Client: How does a small helical binder grip a surface where exposed aromatic and aliphatic side chains sit among charged ones? My target is a resolvase from the Terrabacteria group, possibly just one domain of it.

Target: MKSINHKITALYCRLSRDDDYNGDSSSIQTQKQMLELFASQNHFQNTKLYIDDGYSGTTFERPGFQELISDIEKGLIHLIVTKDLSRLGRDYLKTGYYLENYFPNHKVRFIAINDSVDSSKEHQEFTPFRMVR

Starting binder: NNPERRMNPEFLRYLKRVLRQTLEALDAIEYQLSRNGIFDDRLEREISDLRRDIYRLLRKIENGDGDVEELSDEAERLFQEFRRIWREFERLMQ

Structure prediction before any mutation:
């Protein structure tokens, strides 16, 4: 296996029209700038942007997310960075599955900046029960 | 053609695990309510109903009854009910 430095740091953005209506004002460009700055500041290299603009977090049939999954299955991704947990999804059990089972099984680290979540540092805690609490 | 087809057995195992953990949490809620002398007929009925629905869903998953999306949607609905019960429990304990 090649070094993690040759793998992609995935920068994932999602915005639905409901997010704008409910006062979640982070445009895709604002998310992109935040994620790129974060990656630069932490020396995360080989970034690739994955975008779902106008897609609800209640389904994972989103083209940007599906491209990210395809790249994970190809072994290309070592890290995913999002603004917060809700960018990944709003379905508690499917989101929990990705965070607690899928990403660790593919050796993919996950960071949600505004939730102070980093899977490399929080060994056991992406269960739906943690998100309830 | 469903991209989740490769993950269906893993996801279903995950759902069963979370549903069983939810049953354990309901047991813990009932224990804490009893220990603190809190008696709420509606909440107790809601806990009983949710426990019954979770057992029913677990049997469906174990028997392979229904497609993965239907099972997932039902599990999410039951977990949202658990969240509501949890919030009411917290309110009563405070």
């Amino acid at each position: 296996m090649k070094s993690i430095n040759h793998k992609i740091t995935a920068l994932y953005c999602r915005l639905s029209r409901d997010d704008d209506y409910n006062g979640d004002s982070s445009s895709i460009q604002t998310q992109k700038q935040m994620l790129e700055l974060f990656a630069s500041q932490n020396h995360f290299q080989n970034t690739k942007l994955y975008i779902d603009d106008g897609y609800s977090g209640t389904t994972f049939e989103r083209p940007g997310f599906q491209e990210l999954i395809s790249d994970i299955e190809k072994g290309l991704i070592h890290l995913i960075v999002t603004k917060d947990l809700s960018r990944l999804g709003r379905d508690y059990l499917k989101t929990g599955y990705y965070l607690e089972n899928y990403f660790p099984n593919h050796k993919v680290r996950f960071i949600a900046i505004n939730d102070s979540v980093d899977s490399s540092k929080e060994h056991q805690e992406f269960t739906p029960f943690r998100m309830v609490r | 053609n469903n991209p989740e087809r490769r993950m269906n057995p893993e996801f279903l195992r995950y759902l069963k695990r979370v549903l069983r953990q939810t049953l354990e949490a309901l047991d813990a809620i009932e224990y804490q309510l009893s220990r603190n002398g809190i008696f709420d007929d509606r909440l107790e009925r809601e806990i009983s109903d949710l426990r019954r629905d979770i057992y029913r869903l677990l049997r469906k998953i174990e028997n392979g009854d229904g497609d993965v999306e239907e099972l997932s949607d039902e599990a999410e609905r039951l977990f949202q009910e658990f969240r509501r019960i949890w919030r009411e429990f917290e309110r009563l304990m405070q």

Consultant: It has to cover the greasy parts while leaving nearby polar groups with partners or water. Here the binder's first and third helices face a helical stretch of the target around Y92, L93 and Y97, along with a patch around F129 and V132. The target's D91, K94 and E100 supply charge. Every structure and effect on binding discussed here is a model's prediction, plausible perhaps, but unmeasured.

Client: With the starting binder as the baseline, what does F11W do?

Consultant: It scores below the baseline. F11, on the binder's first helix, rests against the target's K94 and Y97. Tryptophan keeps both and reaches L93, but binder M7 loses touch with target Y102. The larger ring may crowd its neighbours.

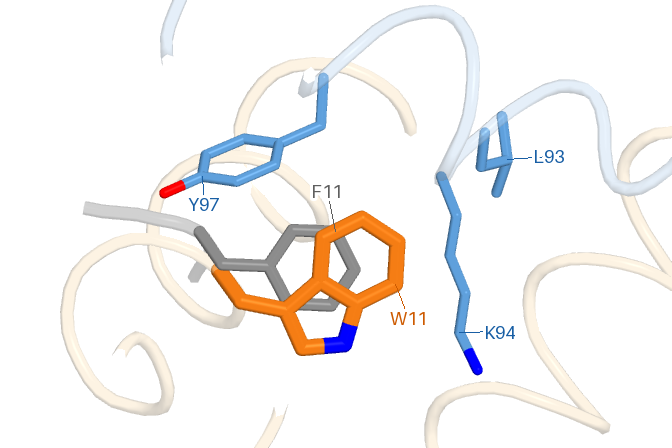
F11W beside target L93, K94 and Y97, with the old side chain gray, the new one orange and target residues blue. Throughout, dashed lines are the polar contacts of just the one model drawn; some don't hold up in repeat predictions, and the text doesn't count them.

Client: What about V18H, further along that helix?

Consultant: The modelled interaction gets much weaker. Valine meets the target's P128 and F129, whereas histidine touches L93 and hydrogen-bonds to E100. The whole pose shifts, and binder F79 comes away from target L93. A new hydrogen bond apparently cannot make up for disturbing a small nonpolar contact.

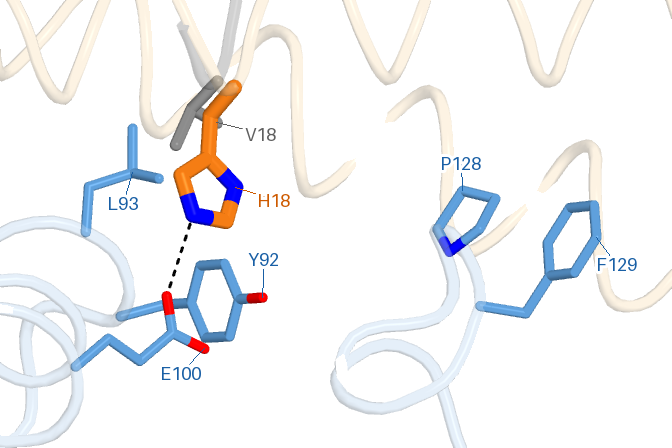
V18H with target L93, E100, P128 and F129.

Client: And R6A/R17L/E76M together?

Consultant: That mutant is predicted to be very harmful. Position 6 gives up a glancing contact with target E73, and position 17 trades a salt bridge with target E100 for contact with F126. On the third helix, M76 still lies against the target's D91, Y92 and L93, but lacks the glutamate's hydrogen bonds to the backbone of Y92 and L93. This mutant alone cannot apportion the blame.

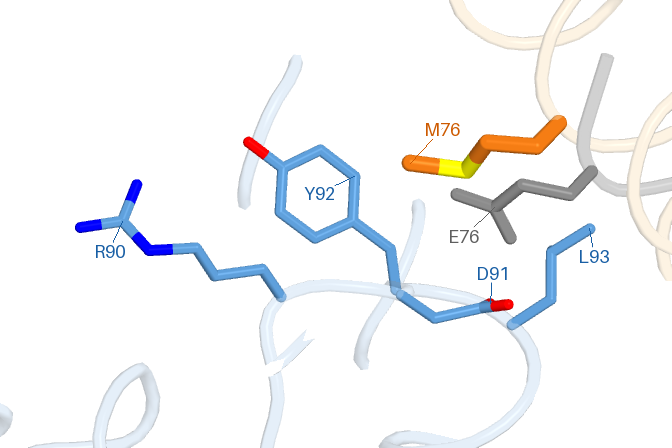
E76M with target D91, Y92 and L93.

Client: How does E76P fare by itself?

Consultant: It is far less likely to bind, by the model, which finds no reliable placement for it. Proline cannot reproduce the glutamate's hydrogen bonds and may also distort the binder's helix.

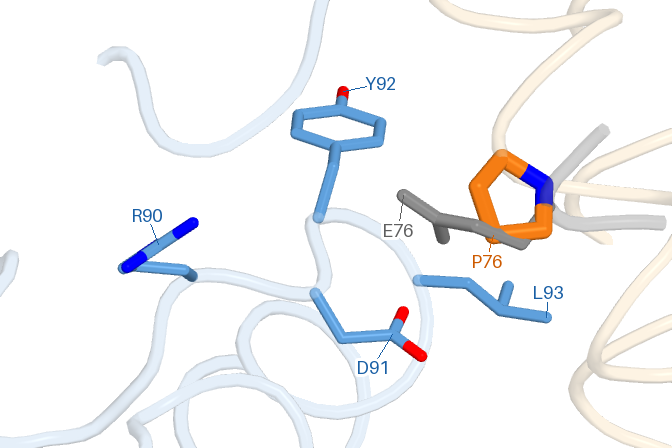
E76P with target D91, Y92 and L93.

Client: What comes of E10F/Q21W/Q80L?

Consultant: The set is predicted to be harmless, scoring about level with the baseline. F10 stays against target Y97 but loses the hydrogen bond to it. W21 only grazes target F129, which glutamine contacted properly, while L80 settles more fully against target Y92. Gains and losses may cancel, or these positions may matter little. The set is not carried forward.

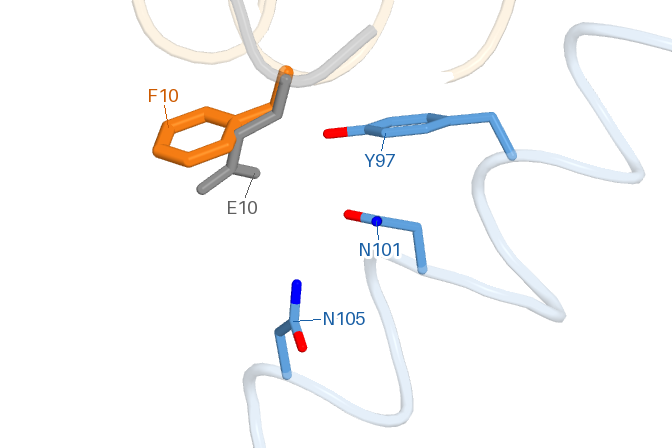
E10F with target Y97, N101 and N105.

Client: And N2R/F11Y/E76Y?

Consultant: This scores far below the baseline. Position 2, in a loop, loses its faint contact with target E61, and Y11 keeps the same partners as phenylalanine. Y76 touches only target Y92 and makes no backbone hydrogen bonds. That loss is a plausible cause, though the other substitutions could contribute.

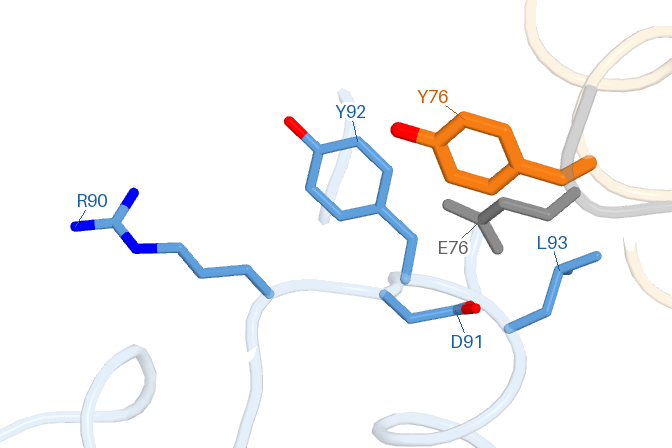
E76Y with target D91, Y92 and L93.

Client: What happens with A25Y?

Consultant: The modelled interaction gets stronger. Alanine, on the first helix, has no lasting contact with the target, while tyrosine reaches F129 and V132. The third helix's contacts adjust too: binder F82 picks up target M131 and V132, R83 moves from V132 to M131, and F79 lets go of V132. The ring probably helps by covering more of this nonpolar patch. A25Y joins the baseline.

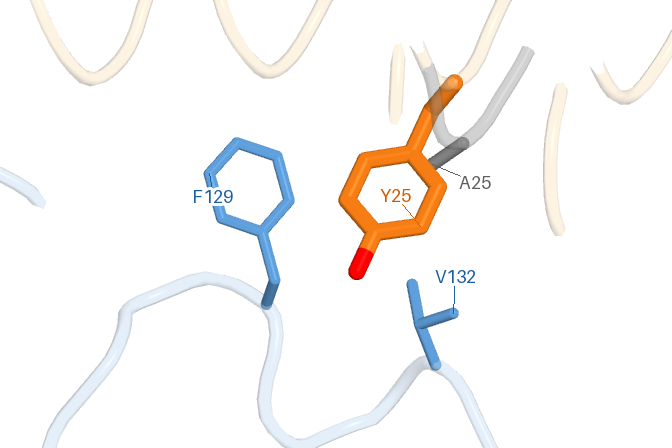
A25Y with target F129 and V132.

Client: On that baseline, what does E76M do alone?

Consultant: By the model, it makes binding much less likely. Methionine keeps contact with the target's D91, Y92 and L93 but loses the backbone hydrogen bonds. Binder Y25 also leaves target V132, and binder R6 loses a salt bridge with target E73. Removing a negative charge near D91 might look attractive, yet the hydrogen bonds appear to be worth more than that relief.

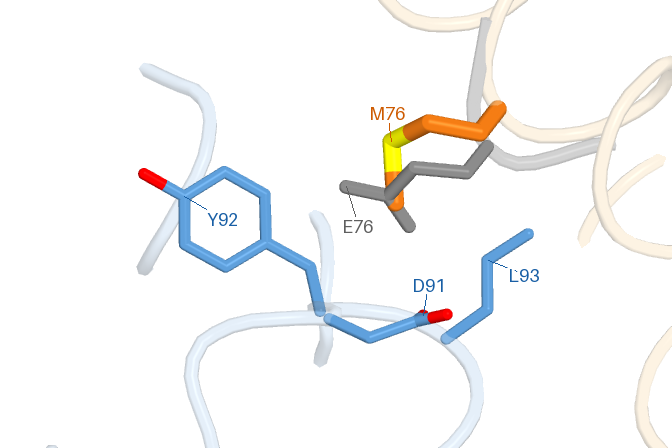
E76M with target D91, Y92 and L93.

Client: And E76Y alone?

Consultant: It is predicted to be strongly harmful. Tyrosine again touches only target Y92, and binder Y14 loses its close fit against target E100. An aromatic contact seems a poor replacement for bonding to the backbone, and this substitution could by itself account for the earlier result with N2R/F11Y/E76Y.

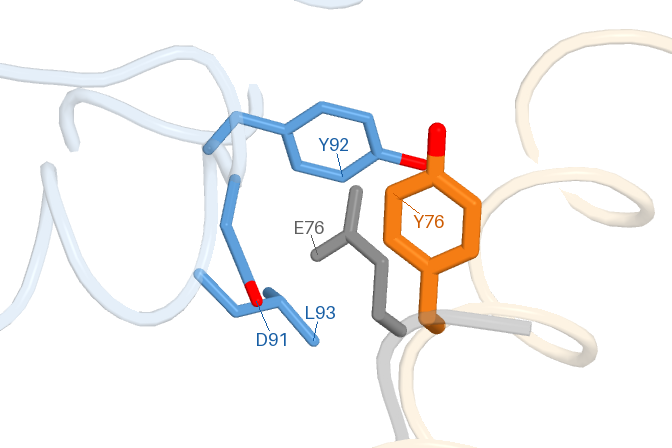
E76Y with target D91, Y92 and L93.

Client: What about E76Q?

Consultant: It scores below the baseline, though by less than methionine or tyrosine. Glutamine has nearly the shape of glutamate, yet it retains only the contact with target D91, and the backbone hydrogen bonds vanish. My inference is that the backbone NH groups of Y92 and L93, at the start of a target helix, favor a charged carboxylate over a neutral amide.

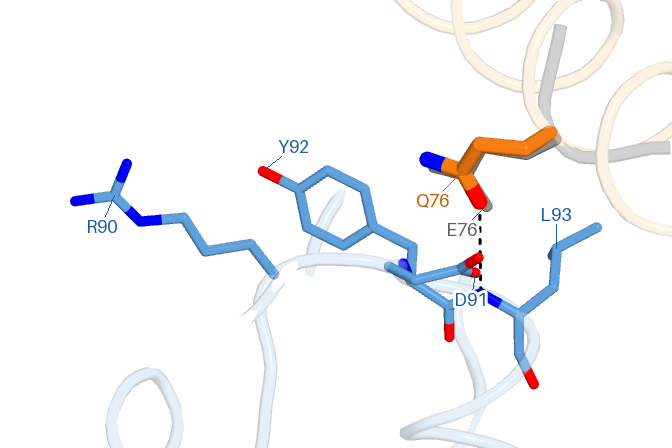
E76Q with target D91, Y92 and L93.

Client: Back on the first helix, how does Y14F do?

Consultant: The modelled interaction weakens. Y14 lies against the target's G96, Y97, E100 and P128, and hydrogen-bonds to E100 and the G96 backbone. Phenylalanine keeps most of the packing and adds L93, but loses E100 and the hydrogen bonds. Since only the hydroxyl is removed, that group seems to help hold the ring in place.

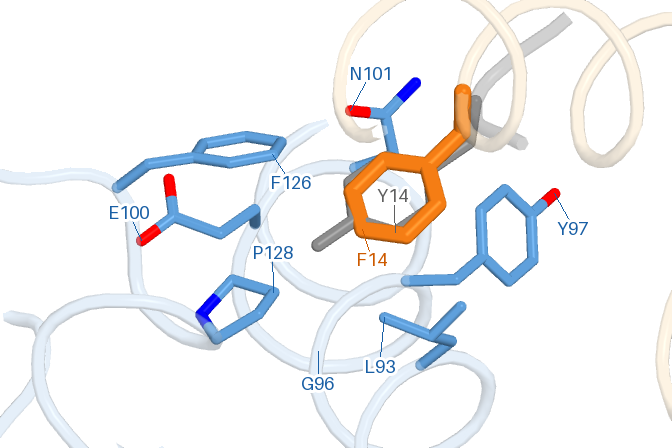
Y14F with target L93, G96, Y97, E100 and P128.

Client: And Y14G/R17Y/F82S?

Consultant: That mutant is much less likely to bind, by the model, and has no dependable bound structure. It removes the Y14 side chain and the F82 ring that covers target F129, M131 and V132. It also replaces R17, which only brushes target E100 and N101 in this baseline. Losing aromatic packing on both helices is a likely cause, but the effects cannot be separated.

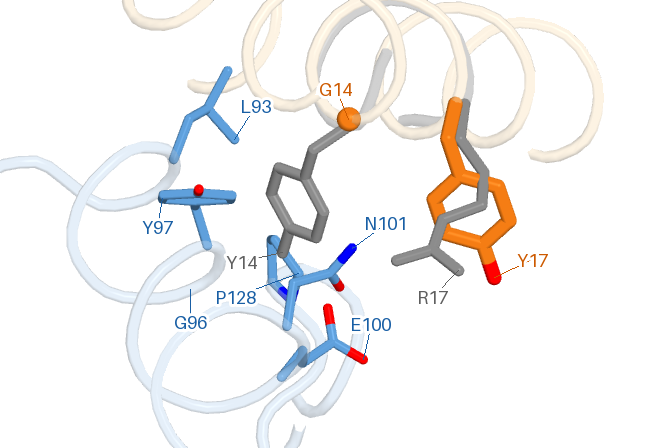
Y14G and R17Y laid onto the baseline's pose, with target G96, Y97, E100 and N101.

Client: What does P3A/S72T/F79W give?

Consultant: It scores well below the baseline, a large drop. Binder P3 rests on target I69 and E73, and alanine loses that hold. T72 meets target K94, which serine only skims. F79 nestles among the target's Y92, L93, P128 and F129, while tryptophan keeps only Y92 and adds V132. The larger ring may not fit, although the lost proline contacts could matter too.

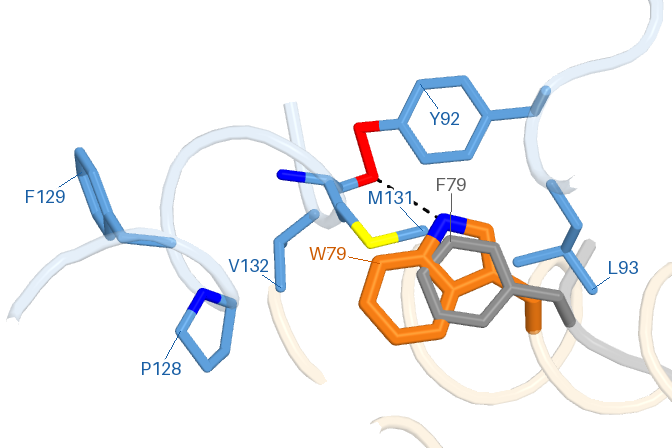
F79W with target Y92, L93, P128, F129 and V132.

Client: How about Y14R/Y25F/F79L?

Consultant: The combination is predicted to be very harmful, and the model cannot settle on a binding arrangement. Arginine replaces the ring beside target G96 and Y97, position 25 loses its hydroxyl, and leucine offers less surface where F79 meets target L93 and F129. Arginine could in principle pair with target E100, but nothing here supports that, and no single substitution can be blamed.

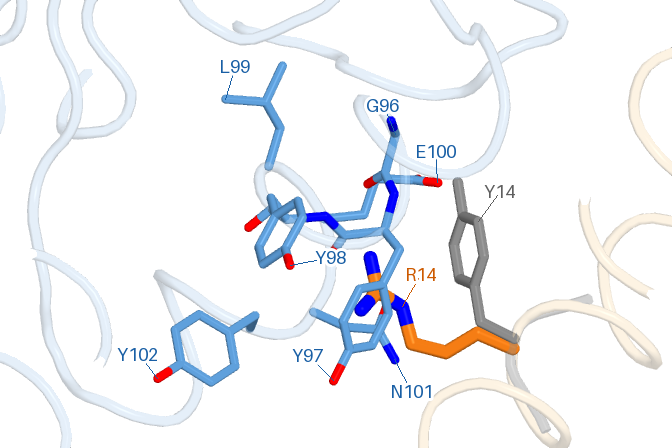
Y14R laid onto the baseline's pose, with target G96, Y97 and E100.

Client: And E76W?

Consultant: The modelled interaction becomes far weaker. Tryptophan touches the target's D91, Y92 and L93 without hydrogen-bonding to their backbone. Binder F79 and R83 gain contact with target V132, but Y25 loses it. As with methionine, covering the same residues does not seem to replace the carboxylate.

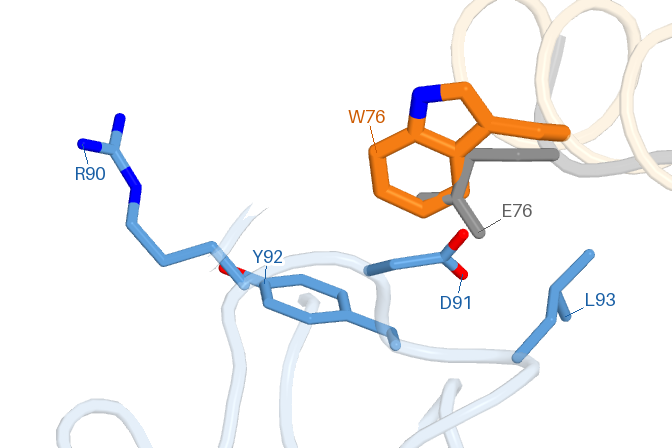
E76W with target D91, Y92 and L93.

Client: What is the result for F11S/Y14A/E76K?

Consultant: It scores far below the baseline, with no trustworthy pose. Serine and alanine strip away the rings that meet target Y97. Lysine might complement target D91, but cannot accept the backbone hydrogen bonds that glutamate does. Any of these could contribute.

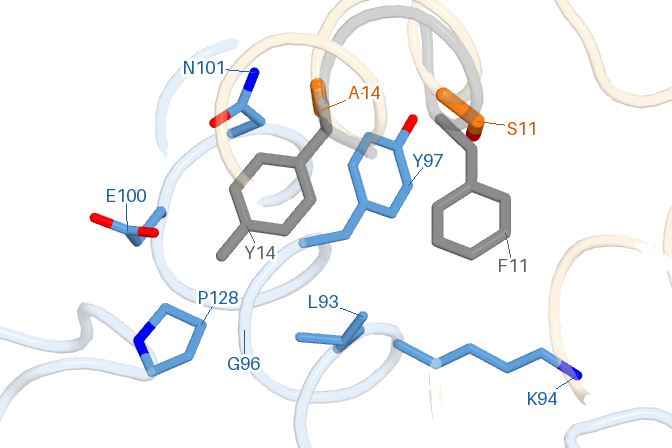
F11S and Y14A laid onto the baseline's pose, with target K94, G96, Y97 and E100.

Client: And M7I/F11L/Q21E?

Consultant: This mutant is predicted to be helpful, and becomes the baseline. I7 keeps methionine's contact with target Y102 and trades Y98 for Y97. L11 still meets target K94 and Y97, E21 still meets F129, and binder V18 gains target L93. Compact aliphatic side chains may let the helix seat better, which would fit the result with F11W. The contacts change too little to explain the gain firmly, and no substitution earns individual credit.

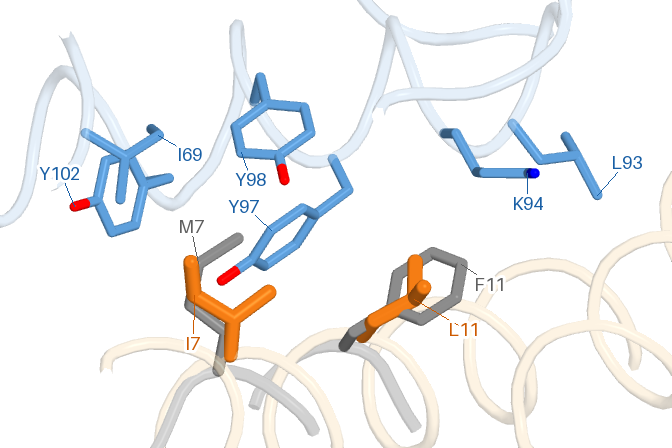
M7I and F11L with target K94, Y97, Y98 and Y102.

Client: Which design comes out best overall?

Consultant: That one, carrying M7I/F11L/Q21E/A25Y. It scores above the starting binder, and its interface is predicted with confidence.

Final binder: NNPERRINPELLRYLKRVLRETLEYLDAIEYQLSRNGIFDDRLEREISDLRRDIYRLLRKIENGDGDVEELSDEAERLFQEFRRIWREFERLMQ

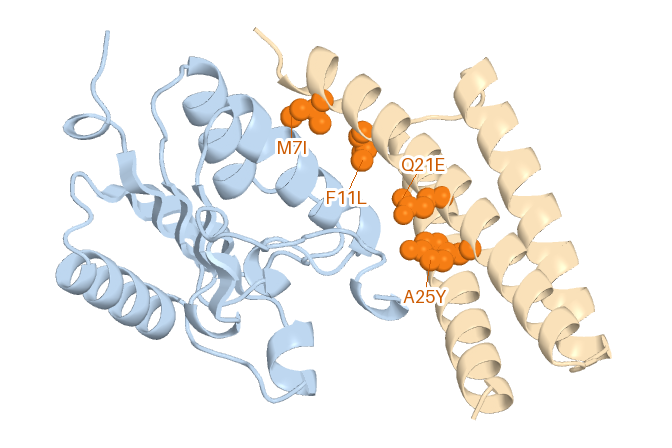
The final complex, with the target pale blue, the binder pale orange and the side chains that differ from the start as orange spheres.

Client: So what does this target want from a binder?

Consultant: The predictions favor a nonpolar face held by well-placed polar groups. The clearest preference is glutamate at binder position 76, hydrogen-bonded to the backbone of target Y92 and L93 despite the nearby D91. They also favor tyrosine at 14, with its hydroxyl toward target E100, and tyrosine at 25 over target F129 and V132.

Around those, they favor a small nonpolar residue such as valine at 18, and isoleucine at 7 with leucine at 11 near target Y97, a pair supported only in combination with E21. Phenylalanines at 79 and 82 cover the surface from target Y92 to V132 and look worth keeping, though they are changed only alongside other positions.

The predictions argue against replacing E76, even with glutamine, removing the Y14 hydroxyl, putting histidine at 18 or enlarging position 11 to tryptophan. Extra bulk looks useful where it reaches uncovered nonpolar surface, and costly where it displaces the hydrogen bonds to the target's backbone.